# Reading a minibinder interface, mutation by mutation

The surface this binder covers is built from helices, strands and loops, with aromatic side chains set among many lysines and arginines. It belongs to a DUF559 domain-containing protein from Oceanithermus, and the sequence shown may be one domain of that protein.

Target: MPVPYRKDLVTLARKLRKNPTEPEKKLWFACLRRLKQLKGVKVYRQRPMLDYIVDFELRDAKIVVEIDGDSHYLEEASRTKDAQRDAALAEYGYKVVRFTNEQVMKEAEWVCEVIYRLITERLSV

Starting minibinder, 77 residues: SELEREAERAEAEADRLIDEVARKLPRIPGVSYDYPFYTAAFIIGGDVRQADDAAEKLRLAREGIETLRAILRELDQ

Structure prediction before any mutation:
């Protein structure tokens, strides 16, 4: 069942897809690009969902993966927006997992392991 | 349909070429993920995968295959 989204986000999502960050590329090459082959899980990037554009949607497992810059966690408004996004996506069965740029760049294997475990937990249902 | 089968075959070939690029890029001394060939492979892989229309997917995959083959020829020099 597809998650509805604001149609006006499509243009912005296309722009974001053409301008990937280093952590996005690292995570994709490290593990996400192979999830279809290894786990049967399709990965979509910069995907409009509700009023948001998510960094990665792991659709078959209903996981959203977000990579946030270090300054993201220093702002109270960002934490409130995260909680609202998480709650809205949870109504559609999605779990949001967040990693910092530093975690992805320095700890990619650990990040991939967390994602693999979450996929296993959710597909066993 | 035949168009959908062609699109799927082209996507699979693009994925195979991306795997080759991913194997060869780390051989470049000092390469990082902001190297242009990483960006090109990442964008091609995502765009082809996410296209819902078979004609669009086929067009993107064929264009991406041409680009990926050019990248691989340069990496093999």
């Amino acid at each position: 069942m597809p998650v509805p989204y604001r149609k006006d986000l499509v243009t912005l999502a296309r722009k974001l897809r053409k301008n990937p960050t280093e952590p996005e590329k690292k995570l994709w090459f490290a593990c996400l690009r192979r999830l279809k082959q290894l786990k049967g899980v399709k990965v979509y990037r910069q995907r409009p969902m509700l009023d948001y554009i998510v960094d990665f949607e792991l659709r078959d497992a209903k996981i959203v993966v977000e990579i946030d810059g270090d300054s993201h966690y220093l702002e109270e408004a960002s934490r409130t927006k995260d909680a609202q996004r998480d709650a809205a996506l949870a109504e559609y069965g999605y779990k949001v997992v967040r990693f910092t740029n530093e975690q992805v760049m320095k700890e990619a294997e650990w990040v991939c392991e967390v994602i693999y475990r979450l996929i296993t937990e959710r597909l066993s249902v | 349909s035949e168009l959908e089968r062609e699109a799927e075959r082209a996507e699979a070939e693009a994925d195979r070429l991306i795997d080759e690029v991913a194997r060869k890029l780390p051989r470049i001394p000092g390469v990082s993920y902001d190297y242009p060939f990483y960006t090109a492979a990442f964008i091609i892989g995502g765009d082809v995968r996410q296209a819902d229309d078979a004609a669009e997917k086929l067009r993107l995959a064929r264009e991406g295959i041409e680009t990926l083959r050019a990248i691989l020829r340069e990496l093999d020099q």

Every structure and binding effect here comes from computation, not measurement. Each variant is made from, and compared with, the best design so far, called the template.

## Y to H at position 33

With this loop mutation, would the binder hold the target more firmly?

Result: No, the predicted hold is less firm. Like tyrosine, histidine lies against target K25, K26 and F29 and makes a backbone hydrogen bond to K25. The contacts do not explain the decline, though a smaller, more polar ring may cover this patch less well.

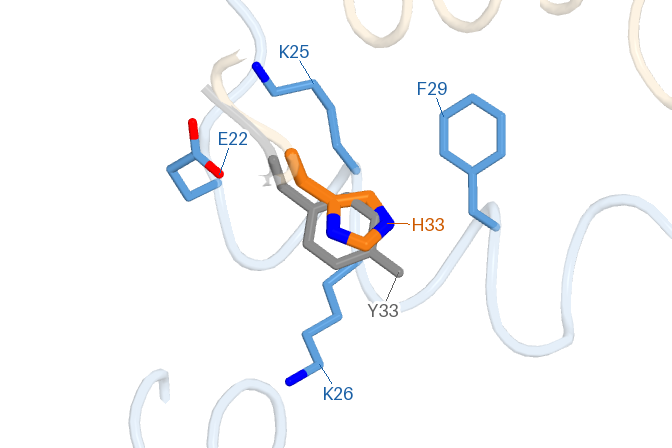
Y to H at position 33 near target E22, K25, K26 and F29, with the old side chain gray, the new one orange and the target's residues blue. Only one of the repeated predictions is pictured each time, with dashes for its possible hydrogen bonds; the text goes by what most predictions agree on, which may be fewer bonds.

## F to W at position 42

Does this mutation in helix 2 compromise recognition of the target?

Result: No, predicted recognition improves. Phenylalanine nestles among target P20, E24, K25, W28, F29, R45 and F56. Tryptophan keeps them all and adds hydrogen bonds, one to the backbone of target R17 and one from its own backbone to target R45, which may explain the gain. This variant becomes the template.

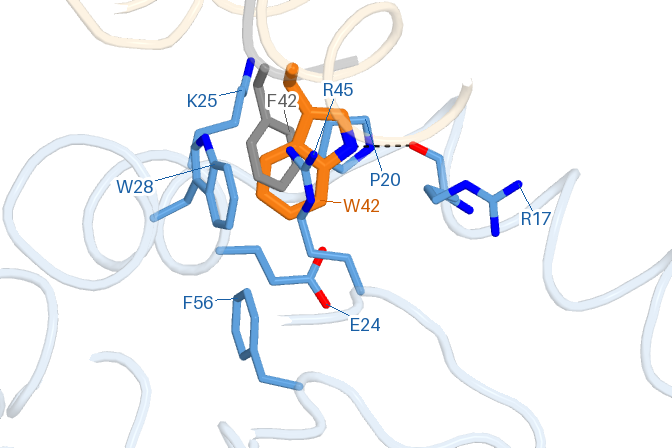
F to W at position 42, among target R17, P20, E24, K25, W28, R45 and F56.

## G to S at position 46

Could this mutation in helix 2 cost the binder some grip?

Result: Yes, the predicted grip loosens greatly. Glycine only grazes target R17 and R45, whereas serine hydrogen-bonds to R45. Elsewhere, new links form to target Y5 and R47, but binder D19, A22 and Y33 lose interactions with target R33, F29 and K25, respectively. A hydroxyl here may pull the binder out of position.

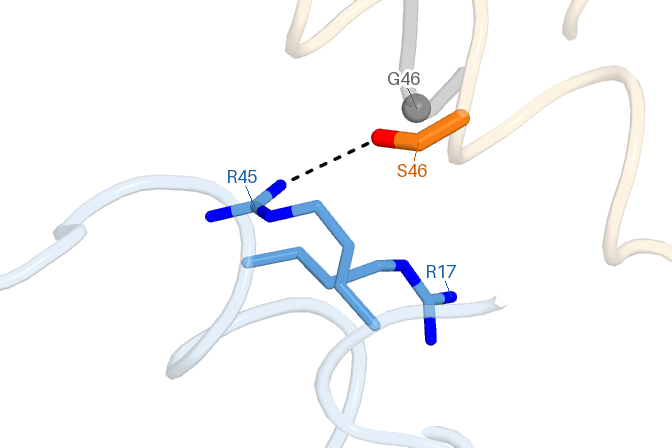
G to S at position 46, beside target R17 and R45.

## E to D at position 11, A to I at position 22, W to Y at position 42

Suppose you need a binder at least as good as the template. Does this variant clear that bar?

Result: No, it is predicted to fall short. In helix 1, position 11 has no lasting target contact either way, and I22 meets target F29 and R33 as alanine does. Binder Y42 lacks tryptophan's contacts with target R17, E24 and F56. That poorer fit is a plausible cause, but the mutations are not tested separately.

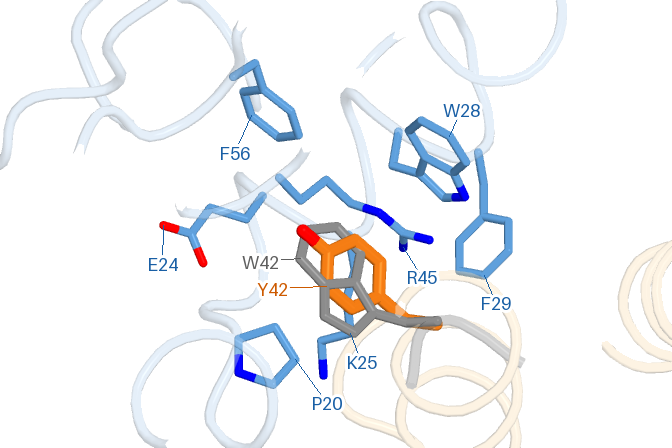
W to Y at position 42, among target P20, E24, K25, W28, F29, R45 and F56.

## P to A at position 26

Briefly, what does this mutation in helix 1 do to binding?

Result: Essentially nothing, by prediction. Alanine generally suits a helix better than proline, but neither stays in contact with the target here. Binder D34 gains a salt bridge with target K25, to no evident benefit. The template stays.

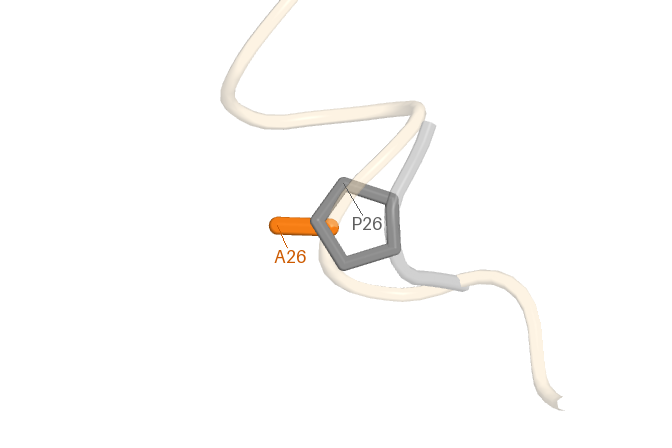
P to A at position 26, with no target residue near enough to draw.

## P to A at position 26, W to F at position 42, R to E at position 49

If you tried these together, what would you anticipate for binding?

Result: A predicted improvement. In helix 2, binder R49 touches target Y44 but sits near the like charge of target K36. Glutamate instead forms a salt bridge with K36 and a hydrogen bond to the backbone of target V43. Binder F42 gives up tryptophan's contacts with target R17 and F56, and A26 remains off the interface.

The charge reversal suits this basic surface, but it is never tested alone, so the gain belongs to the combination. The template now carries A26, E49 and the original F42.

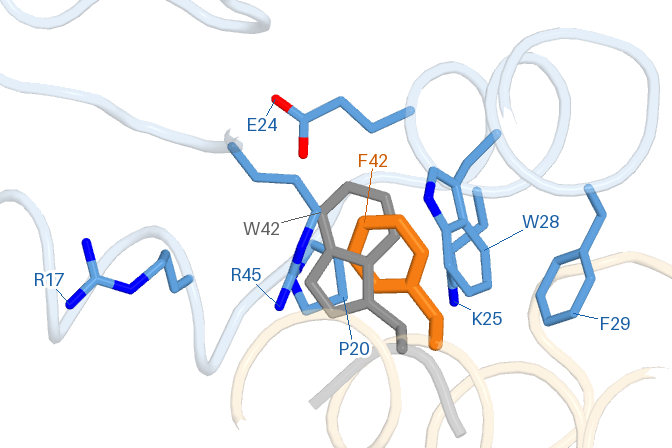
W to F at position 42, among target R17, P20, E24, K25, W28, F29 and R45.

## G to M at position 46

With this mutation, would the binder hold the target more firmly?

Result: Yes, the predicted hold is firmer. Glycine just brushes target R45, while methionine reaches W28, V43, Y44 and R45. Binder E49 and D52 also gain links to target K42. Given the serine result, this space seems to favor a long, nonpolar side chain over a short, polar one. M46 joins the template.

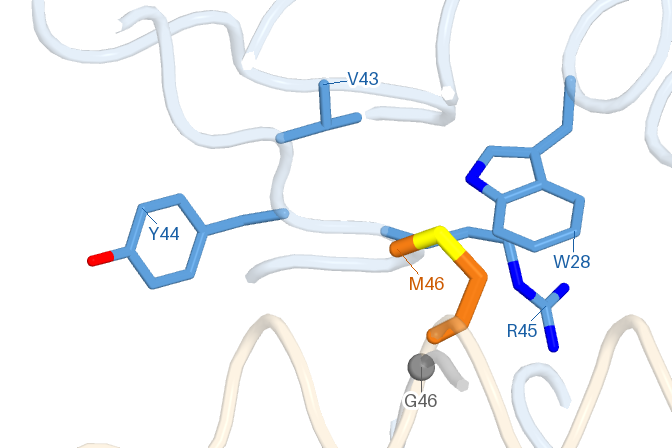
G to M at position 46, against target W28, V43, Y44 and R45.

## D to L at position 52

Does this loop mutation compromise recognition of the target?

Result: Yes, predicted recognition suffers. Aspartate forms a salt bridge with target K42, whereas leucine finds no stable partner. Binder E49 also loses its backbone hydrogen bond to that lysine, so the aspartate may help secure this edge of the interface.

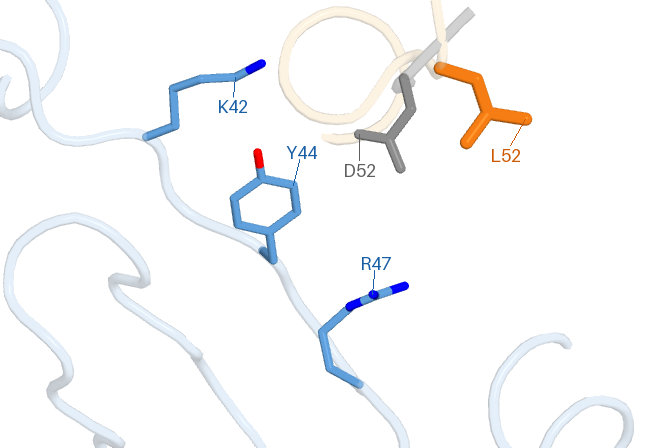
D to L at position 52, near target K42, Y44 and R47.

## D to L at position 15, D to N at position 34, F to L at position 42

Could these mutations cost the binder some grip?

Result: Yes, the predicted grip loosens. Replacing binder D15 in helix 1 and D34 in the loop removes salt bridges with target K36 and K25, respectively, leaving only glancing contacts. Binder L42 misses target E24 and F29, which phenylalanine reaches. Lost charge pairing, thinner packing or both could be responsible.

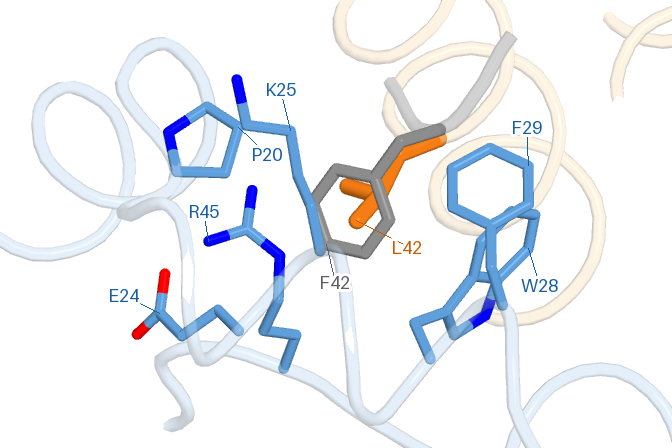
F to L at position 42, among target P20, E24, K25, W28, F29 and R45.

## D to A at position 15

You again need a binder at least as good as the template. Does this variant qualify?

Result: Yes, it roughly matches the template in predicted binding. Alanine makes no lasting contact, and target K36 loses its salt bridges with both binder D15 and E11. These pairs seem dispensable, perhaps because water competes for them. The template keeps D15.

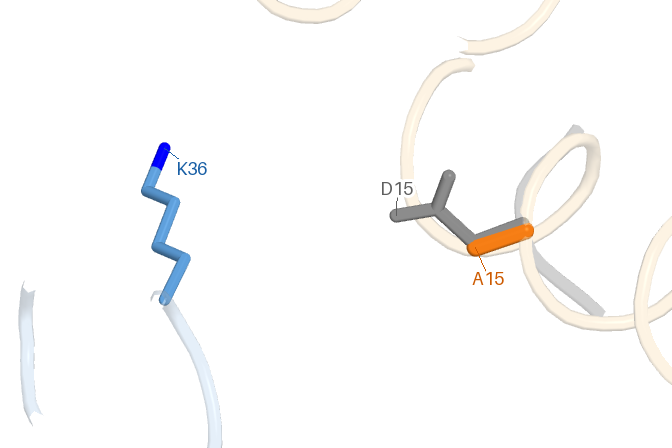
D to A at position 15, near target K36.

## Q to Y at position 50

In short, how does this mutation in helix 2 affect binding?

Result: It greatly impairs predicted binding. Glutamine rests on target Y44 and hydrogen-bonds to the backbone of target R45. Tyrosine keeps the Y44 contact but trades that bond for others with target R17 and R47, while binder E49 and D52 let go of target K42. The new bonds apparently cannot replace the old arrangement.

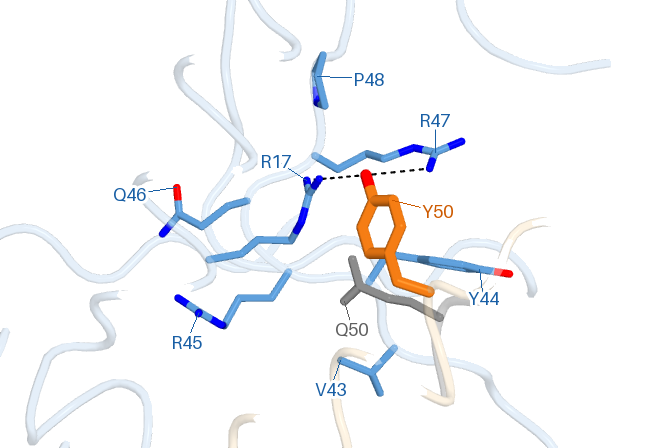
Q to Y at position 50, near target R17, V43, Y44, R45, Q46, R47 and P48.

## Y to Q at position 33

What would you expect for binding if you tried this mutation?

Result: A predicted decline. Glutamine preserves the backbone hydrogen bond to target K25 and the packing against K25 and K26, but loses target F29. Together with the histidine result, this suggests that the patch prefers a large aromatic ring.

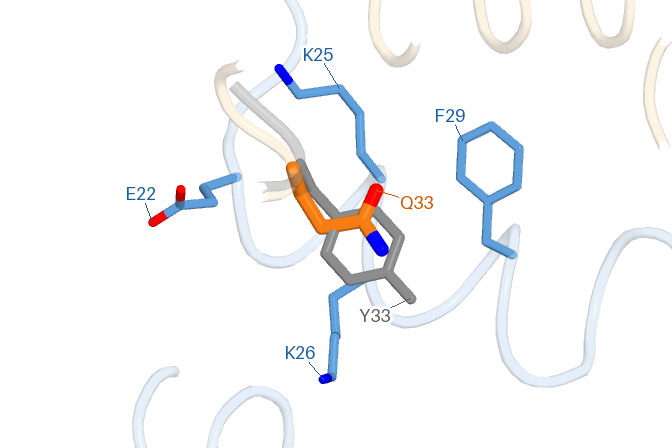
Y to Q at position 33, near target E22, K25, K26 and F29.

## D to T at position 19

Would this mutation in helix 1 give the binder a firmer hold?

Result: No, the predicted hold is about as firm as before. The salt bridge with target R33 becomes a hydrogen bond, so a neutral polar partner seems sufficient. The template keeps D19.

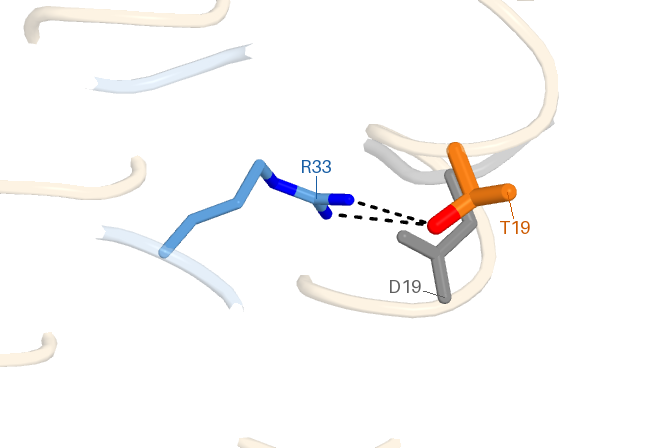
D to T at position 19, beside target R33.

## E to Q at position 49, Q to L at position 50, K to M at position 57

Do these mutations compromise recognition of the target?

Result: Yes, predicted recognition is severely compromised. Binder Q49 lacks glutamate's hydrogen bonds with target K42 and V43. Binder L50 still touches target Y44, but its side chain cannot bond to the R45 backbone. In helix 3, M57 removes a positive charge near target K42 and makes no lasting contact. The lost hydrogen bonds probably matter, though their shares cannot be separated.

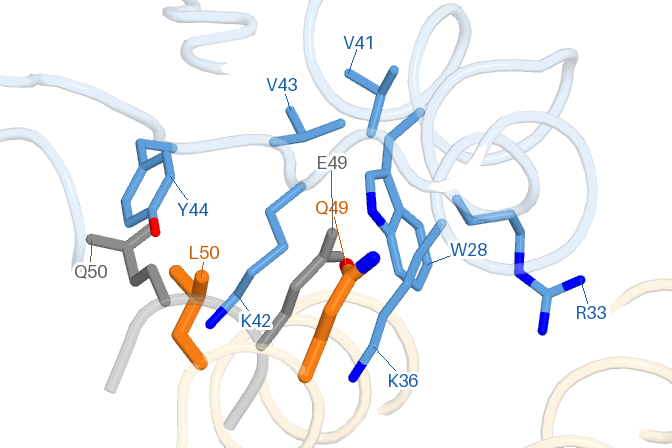
Q to L at position 50 and E to Q at position 49, near target W28, R33, K36, V41, K42, V43 and Y44.

## I to N at position 43, M to L at position 46, Q to D at position 50

Could these mutations in helix 2 weaken the binder's grip?

Result: Yes, the predicted grip loosens sharply. Binder N43 exchanges packing against target K18 and P20 for a hydrogen bond to target R45, and binder L46 falls short of target Y44. Binder D50 gains a salt bridge with target R47 but loses the bond to the R45 backbone. No single mutation can be blamed, although every variant that replaces Q50 loses this bond and fares much worse.

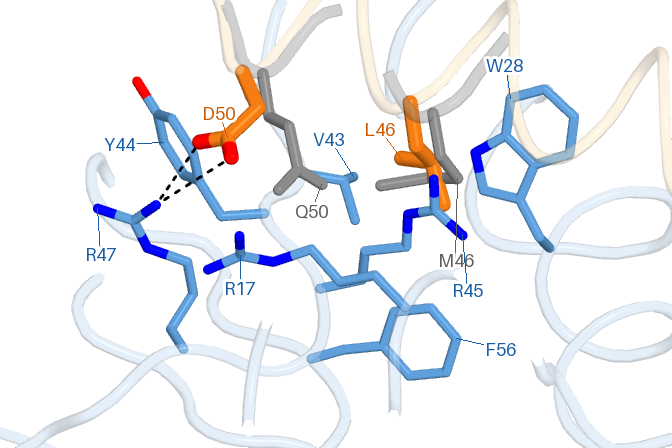
M to L at position 46 and Q to D at position 50, near target R17, W28, V43, Y44, R45, R47 and F56.

## K to T at position 57

If you need a binder at least as good as the template, does this variant clear the bar?

Result: Yes, predicted binding is about equal. Threonine removes the like charge near target K42 and makes no lasting contact, but binder D52 loses its salt bridge with that lysine. The effects may cancel, or both may be small. The template keeps K57.

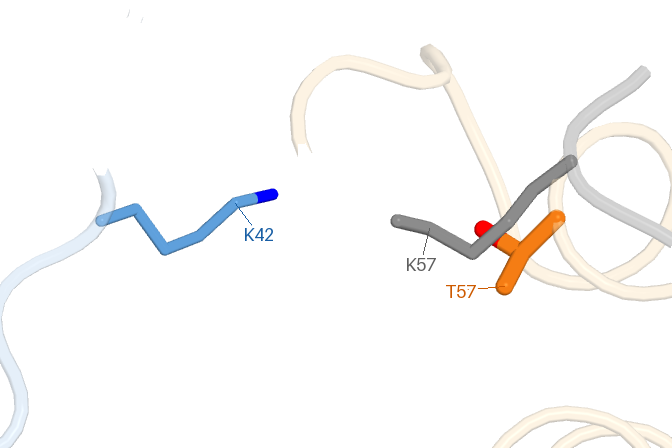
K to T at position 57, near target K42.

## What this target wants from a binder

The best design overall carries P to A at position 26, G to M at position 46 and R to E at position 49. It is predicted to bind far better than the start, with a confidently modelled interface.

Final sequence: SELEREAERAEAEADRLIDEVARKLARIPGVSYDYPFYTAAFIIGMDVEQADDAAEKLRLAREGIETLRAILRELDQ

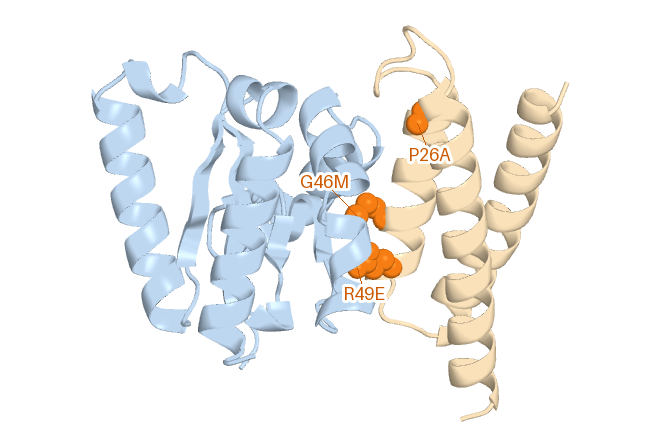
The final complex, with the target pale blue, the binder pale orange and side chains that differ from the start as orange spheres.

The predictions favor a nonpolar core around target W28 and F29. Binder position 42 suits a large, hydrophobic ring: tryptophan beats phenylalanine in the only direct comparison, though the best design has phenylalanine. Position 46 favors methionine, and position 33 favors tyrosine against target K25, K26 and F29.

Beside that core, the predictions favor binder Q50 and E49 bonding to the backbone of target R45 and V43, respectively, and binder D52 facing target K42. Binder positions 15, 19, 26 and 57 tolerate the single mutations tried.

They argue against serine at binder position 46, smaller polar residues at 33, leucine at 52 and replacing Q50. A new hydrogen bond or salt bridge is no guarantee of better predicted binding, especially when established contacts disappear with it.